# A nanobody against a cystatin domain

The nanobody covered a patch of a eumetazoan cystatin domain-containing protein made up of a loop near the N-terminus, the start of a helix, a neighbouring strand and nearby loops.

Target sequence: MLRGGIGEVKPATPEVQELCNQLKADAEKHSGENYDEFVALEYKTQVVAGTNYFIKVCVGSESYIHLRVYQPLPHTKQPPQLSSCQMSKAKHDEISYF

Starting nanobody: QVQLVESGGGLVQAGGSLRLSCAASGSIFNIVAMGWYRQAPGKQRELVAAIYDDGSTLYADSVKGRFTISRDNAKNTVYLQMNSLKPGDTAVYYCNLMQIPNKRAYFYWGQGTQVTVSS

Modelled complex:
Amino acid sequence: MLRGGIGEVKPATPEVQELCNQLKADAEKHSGENYDEFVALEYKTQVVAGTNYFIKVCVGSESYIHLRVYQPLPHTKQPPQLSSCQMSKAKHDEISYF
Amino acid sequence: QVQLVESGGGLVQAGGSLRLSCAASGSIFNIVAMGWYRQAPGKQRELVAAIYDDGSTLYADSVKGRFTISRDNAKNTVYLQMNSLKPGDTAVYYCNLMQIPNKRAYFYWGQGTQVTVSS
Repeated sequence: MLRGGIGEVKPATPEVQELCNQLKADAEKHSGENYDEFVALEYKTQVVAGTNYFIKVCVGSESYIHLRVYQPLPHTKQPPQLSSCQMSKAKHDEISYF
Repeated sequence: QVQLVESGGGLVQAGGSLRLSCAASGSIFNIVAMGWYRQAPGKQRELVAAIYDDGSTLYADSVKGRFTISRDNAKNTVYLQMNSLKPGDTAVYYCNLMQIPNKRAYFYWGQGTQVTVSS
């Protein structure tokens, strides 16, 4: 697996939080949980035909998950998609390719 | 309501230095990150540097080794020391703050300060 395509970590933005909000239900389905807190903290991106987002999300006190989200190019008018989810992450776990 | 006030911008010759400051005031609770972004004419705004609540820092590749971000927790102030400035560093620099007072993320931006680096 080549790891050189992932960008630098960046603090969350309102736009990244909105991506998370759109995919919250999908993440809950994957984990079997109902999240009261779903706050993006930081993320990395990877340029593809569109953008892959790798997002660290706080889901409660001392509870973190990482989301992989695919955002298609705007002209396709396709919604973002939850590609993968990593559960049981720690606050300081580095966001990596998955 | 949170207010961010930037200062320290200006005109400087290439190779010179500037120090930007950004003071946060108002309803400050649980700051997760403070940072600096910049936007040059005709370009998208880009992250320059950030400092997180655990003290860890992040720098854009273009400024690594030249810029240093730091914070003064007592003053809710973040600083950007910019050394070895290049004409390509010319931009409006924006301070940013993210906090989570009650399980919701809030994002705040300053009005920006102009940095101009002459050759």

Every structure and every effect on binding described here was computed, not measured. Residues are numbered sequentially along each chain, without an antibody scheme. Replacements were always in the binder, and each step started from the working design, the best one so far.

## The CDR2 and CDR3 contacts

Step 1 was A50R+R104K+F107R. Binder A50 in CDR2 had rested on target P11. In CDR3, R104 had grazed target V39, and F107 had covered target A12, T13 and P14, where the loop enters the helix. The variant ranked far lower and could not be placed reliably on the target. Arginine may have suited either packing site poorly, but the effects were not separated.

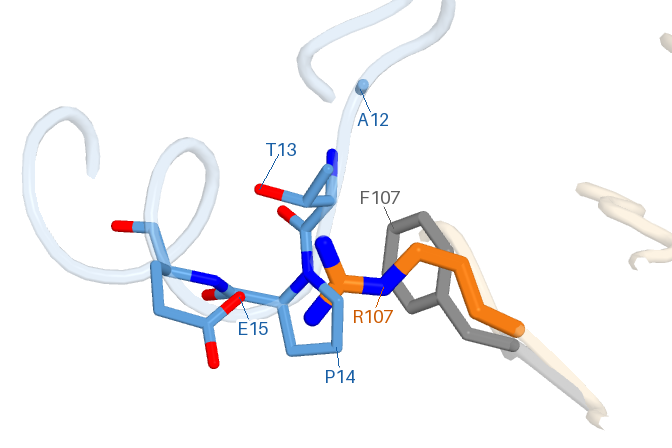
F107R overlaid on the earlier pose near target A12, T13, P14 and E15, with the old side chain gray, the new one orange and target residues blue. In every panel, a dashed line is a polar contact in that particular model; the description keeps to bonds found in a majority of the models.

Step 2, F107E, changed only the ring lying over target A12 to P14. It underperformed badly in silico. No dependable pose emerged, possibly because a carboxylate is costly to bury against a largely nonpolar surface.

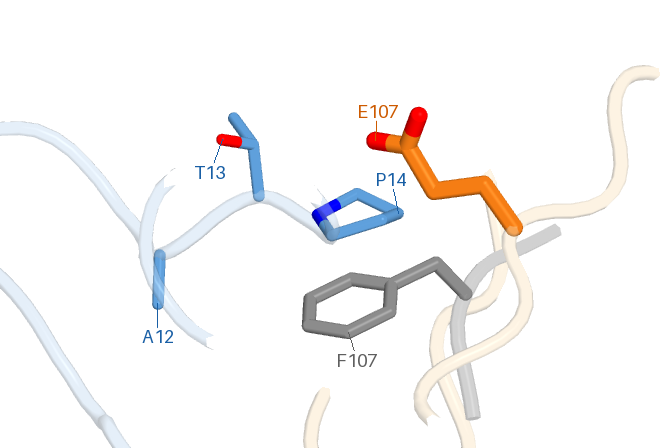
F107E beside target A12, T13 and P14.

In step 3, D54P replaced a CDR2 aspartate that lay against target H92 and hydrogen-bonded to it. This ranked lower, with an uncertain pose. Proline lacks the hydrogen-bonding side chain and may also have strained the loop.

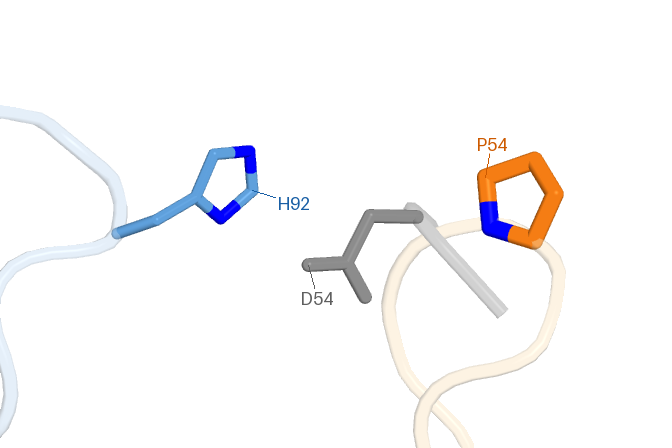
D54P overlaid on the earlier pose near target H92.

Step 4, F107N, put a small neutral amide in place of the ring on target A12 to P14. The design fell far down the ranking and its placement was unresolved, suggesting that charge was not the only difficulty at this position.

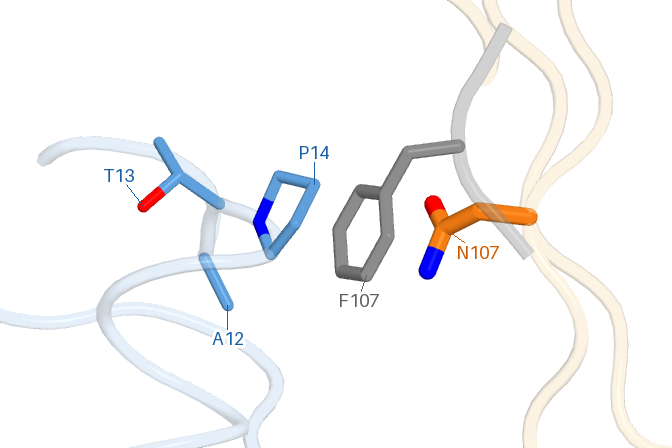
F107N beside target A12, T13 and P14.

Step 5 combined A50Y+D54L+K103N. Binder A50 had touched target P11, D54 had bonded to target H92, and K103 had formed a salt bridge with target D36 while leaning on E37. The combination underperformed heavily in silico, leaving no trustworthy contacts. Crowding at the proline or the loss of either polar pairing could have contributed.

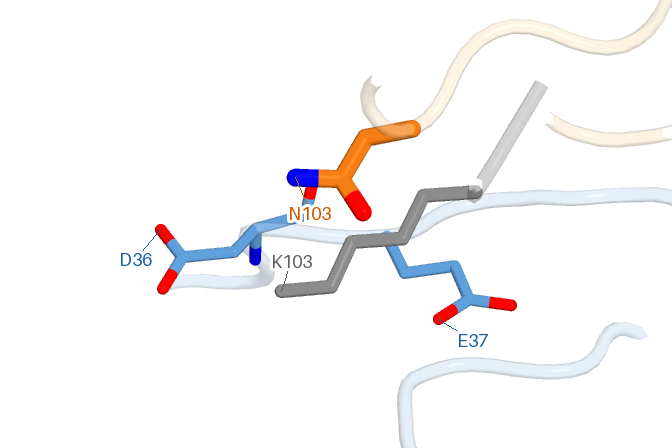
K103N beside target D36 and E37.

With F107Q, step 6 tried a longer amide where phenylalanine met target A12 to P14. It ranked far lower. The pose was again doubtful, so extra reach apparently did not make up for the ring.

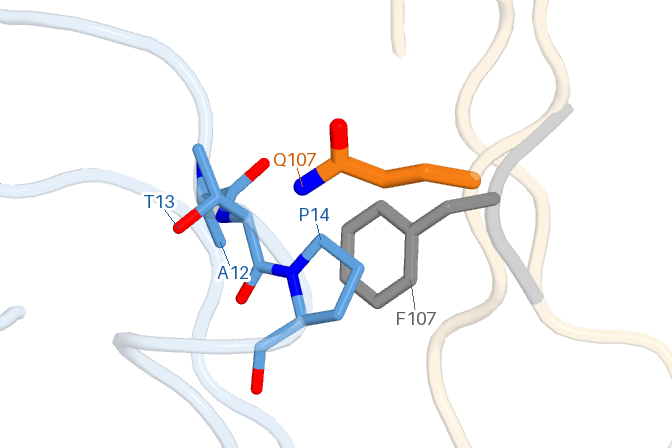
F107Q overlaid on the earlier pose near target A12, T13 and P14.

Step 7, F107L, offered the same three target residues an aliphatic side chain. The result was a large drop in rank and no settled pose. Hydrophobicity alone seemed insufficient, which pointed to a need for a broad, flat aromatic face.

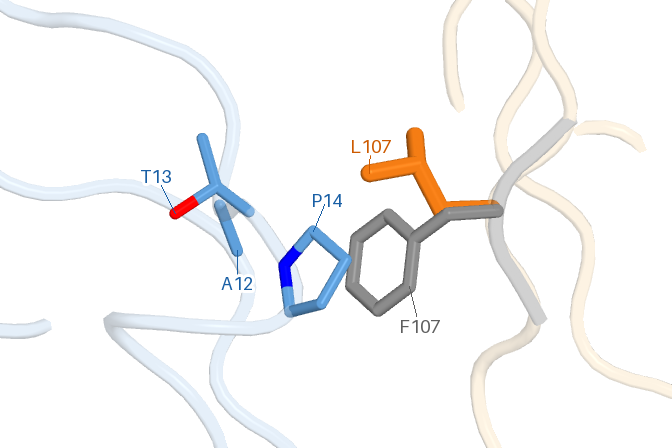
F107L overlaid on the earlier pose near target A12, T13 and P14.

## Around target V39 and the flanking loops

Step 8, R104W, replaced the CDR3 arginine that only brushed target V39. It underperformed by a wide margin in silico, without a reliable model of the complex. So slight an original contact does not explain the loss.

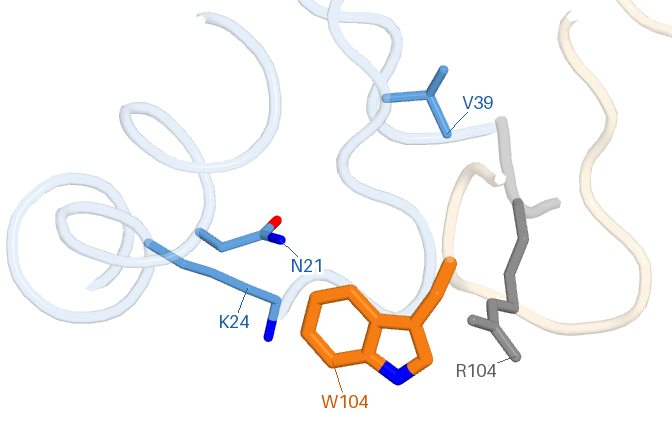
R104W beside target N21, K24 and V39.

Next door, step 9 made A105W at an alanine in light contact with target Q17 and V39. The variant ranked far below the working design. Its position on the target was uncertain, and there may have been too little room for an indole.

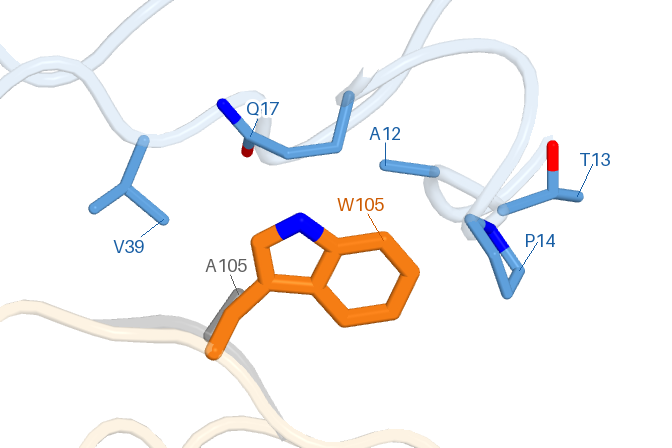
A105W among target A12, T13, P14, Q17 and V39.

Step 10 was D53N+L58S+R104L. In CDR2, D53 had formed a salt bridge with target K91 and L58 had lain on target V9 and K10, while R104 in CDR3 had skimmed target V39. This set ranked far lower and gave no credible pose. Lost charge pairing and reduced packing were both plausible causes, though neither was isolated.

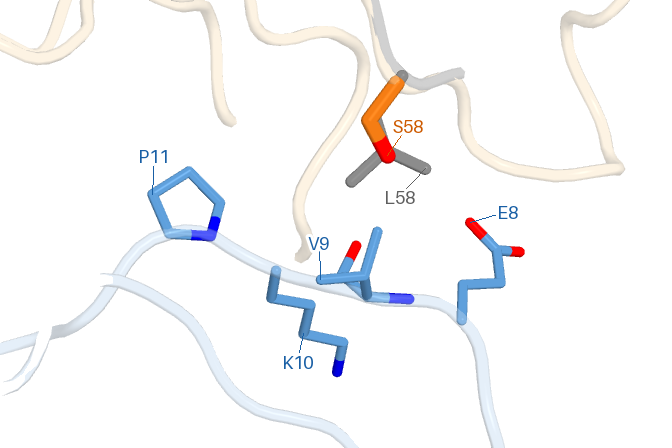
L58S overlaid on the earlier pose near target E8, V9, K10 and P11.

In step 11, I100Y enlarged the CDR3 residue seated on target V39. It underperformed severely in silico. The new contacts could not be established, but tyrosine may have been too bulky for a site occupied by a compact, branched side chain.

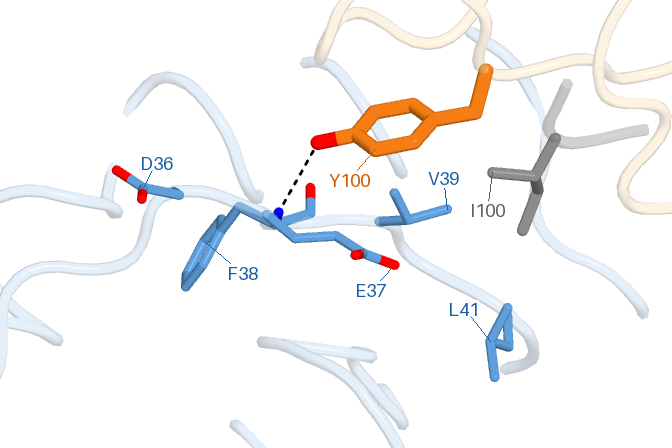
I100Y near target D36, E37, F38, V39 and L41.

## Target P11 and the adjacent strand

Step 12, A33H, changed a CDR1 alanine that scarcely reached target P11. The variant ranked higher and became the working design. Binder H33 now packed against the proline, although the hydrogen bond from binder D54 to target H92 disappeared. The imidazole probably filled space that a methyl group had left open.

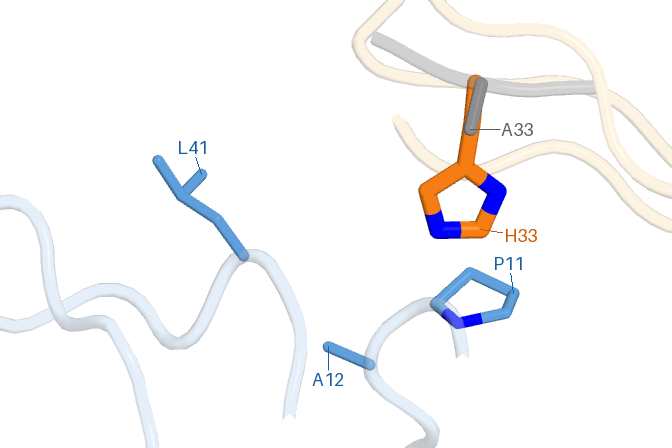
A33H beside target P11, A12 and L41.

Step 13 applied L58P+M98K+F107D. In the new working design, L58 had contacted target K10, M98 in CDR3 had lightly touched target A12, V39 and A40, and F107 had covered target A12 to P14 plus Q17. The ranking dropped steeply, and no pose was convincing. Losing the aromatic ring fitted the earlier pattern, though the proline or lysine could also have hurt.

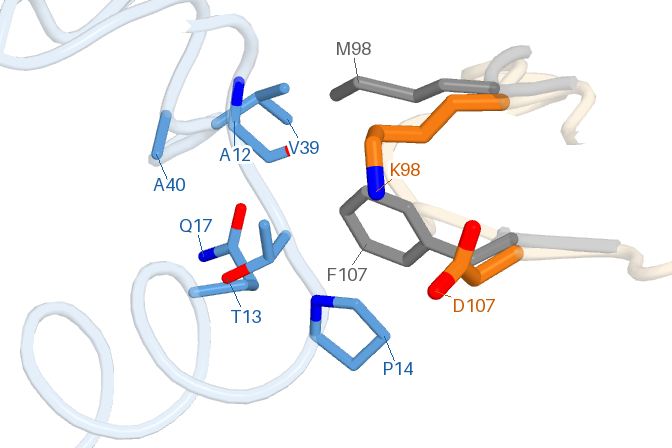
M98K+F107D overlaid on the earlier pose near target A12, T13, P14, Q17, V39 and A40.

Step 14 made M98V alone, shortening the side chain that just reached target A12, V39 and A40. It strongly underperformed in silico. Valine kept no consistent contact with the target. Methionine's length may have filled a gap or supported CDR3, since its light contacts hardly account for so large an effect.

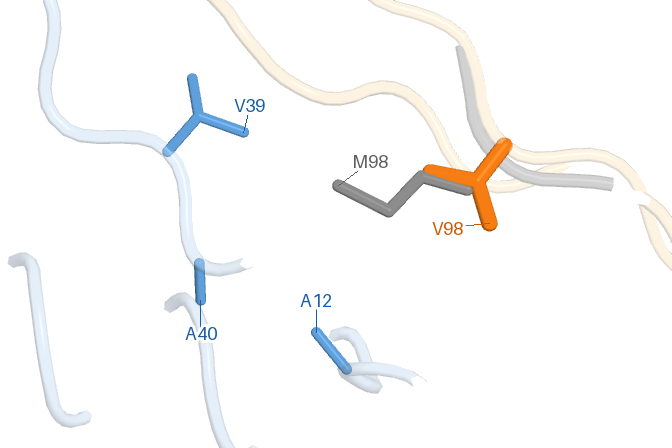
M98V beside target A12, V39 and A40.

Step 15, Y52R, replaced a CDR2 tyrosine that sat on target P11 and hydrogen-bonded to target E42. It outperformed the working design in silico and was carried forward alongside A33H. Binder R52 formed a salt bridge with target E42, and that charge pairing likely outweighed the lost packing on the proline.

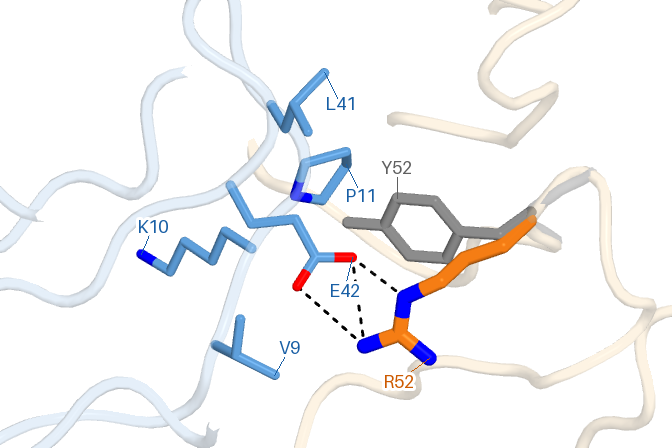
Y52R near target V9, K10, P11, L41 and E42.

## Along the target loop and into the helix

Step 16 was L58M+I100V+F107W. The leucine had rested on target K10, the isoleucine on target V39, and the phenylalanine on target A12, T13, P14 and Q17. This variant ranked higher, and all three replacements were kept. Binder M58 spread across target V9, K10 and P11, while V100 stayed on target V39. W107 retained the phenylalanine's contacts and added a hydrogen bond to the backbone of target A12, presumably through its indole NH. Elsewhere, framework K64 gained a salt bridge with target E8. Wider packing and the new polar contacts probably helped, but no single replacement could be credited.

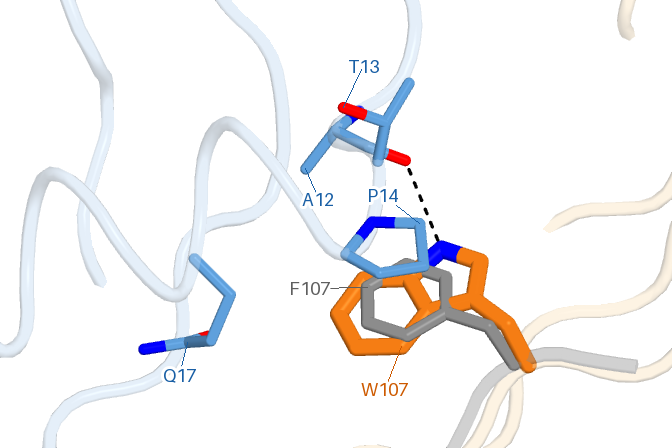
F107W beside target A12, T13, P14 and Q17.

Step 17, H33A+M58L+W107F, restored three starting residues. Binder H33 had lain on target P11, M58 on target V9 to P11, and W107 on target A12 to P14 and Q17, with its backbone hydrogen bond. The variant underperformed in silico and was dropped. Binder A33 had no stable contact, L58 held only target K10 and P11, and F107 kept the packing without the hydrogen bond. The salt bridge from binder K64 to target E8 also vanished, though R52 gained packing on target E42. This suggested that the three displaced residues were useful as a group.

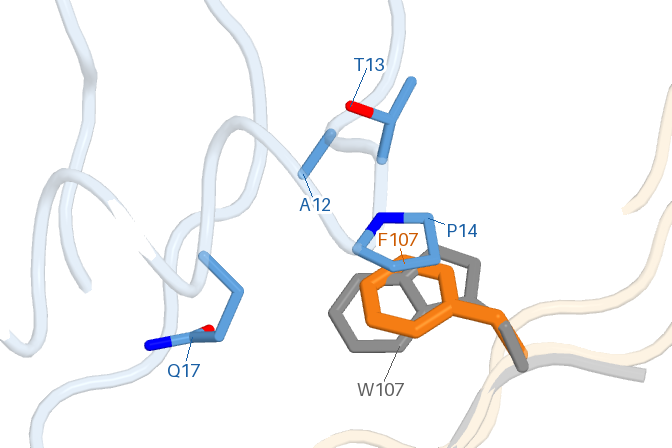
W107F beside target A12, T13, P14 and Q17.

## The whole interface

The best design came from step 16 and carried A33H+Y52R+L58M+I100V+F107W. It ranked far higher than the starting nanobody, and its interface was predicted with confidence.

Final sequence: QVQLVESGGGLVQAGGSLRLSCAASGSIFNIVHMGWYRQAPGKQRELVAAIRDDGSTMYADSVKGRFTISRDNAKNTVYLQMNSLKPGDTAVYYCNLMQVPNKRAYWYWGQGTQVTVSS

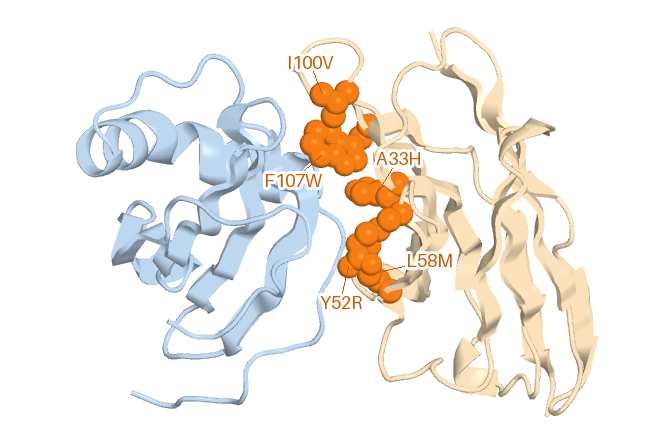
The final complex, with the target pale blue, the binder pale orange and side chains that differ from the start shown as orange spheres.

The predictions favored an aromatic residue at binder position 107, covering target A12, T13, P14 and Q17, with tryptophan in the best design. They also favored close packing around target V9 to P11, supplied by binder H33, L47, A50 and M58, and a compact branched residue at position 100 against target V39. Positive binder side chains met the surrounding target acids: R52 paired with E42, K64 with E8 and K103 with D36. Of these three, only R52 was tested alone.

The replacements to avoid, by the same predictions, were charged, amide or leucine side chains at binder position 107, bulky aromatics at 100, 104 and 105, valine at 98 and proline at 54. Large residues at position 50 were also suspect, although they appeared only in combinations.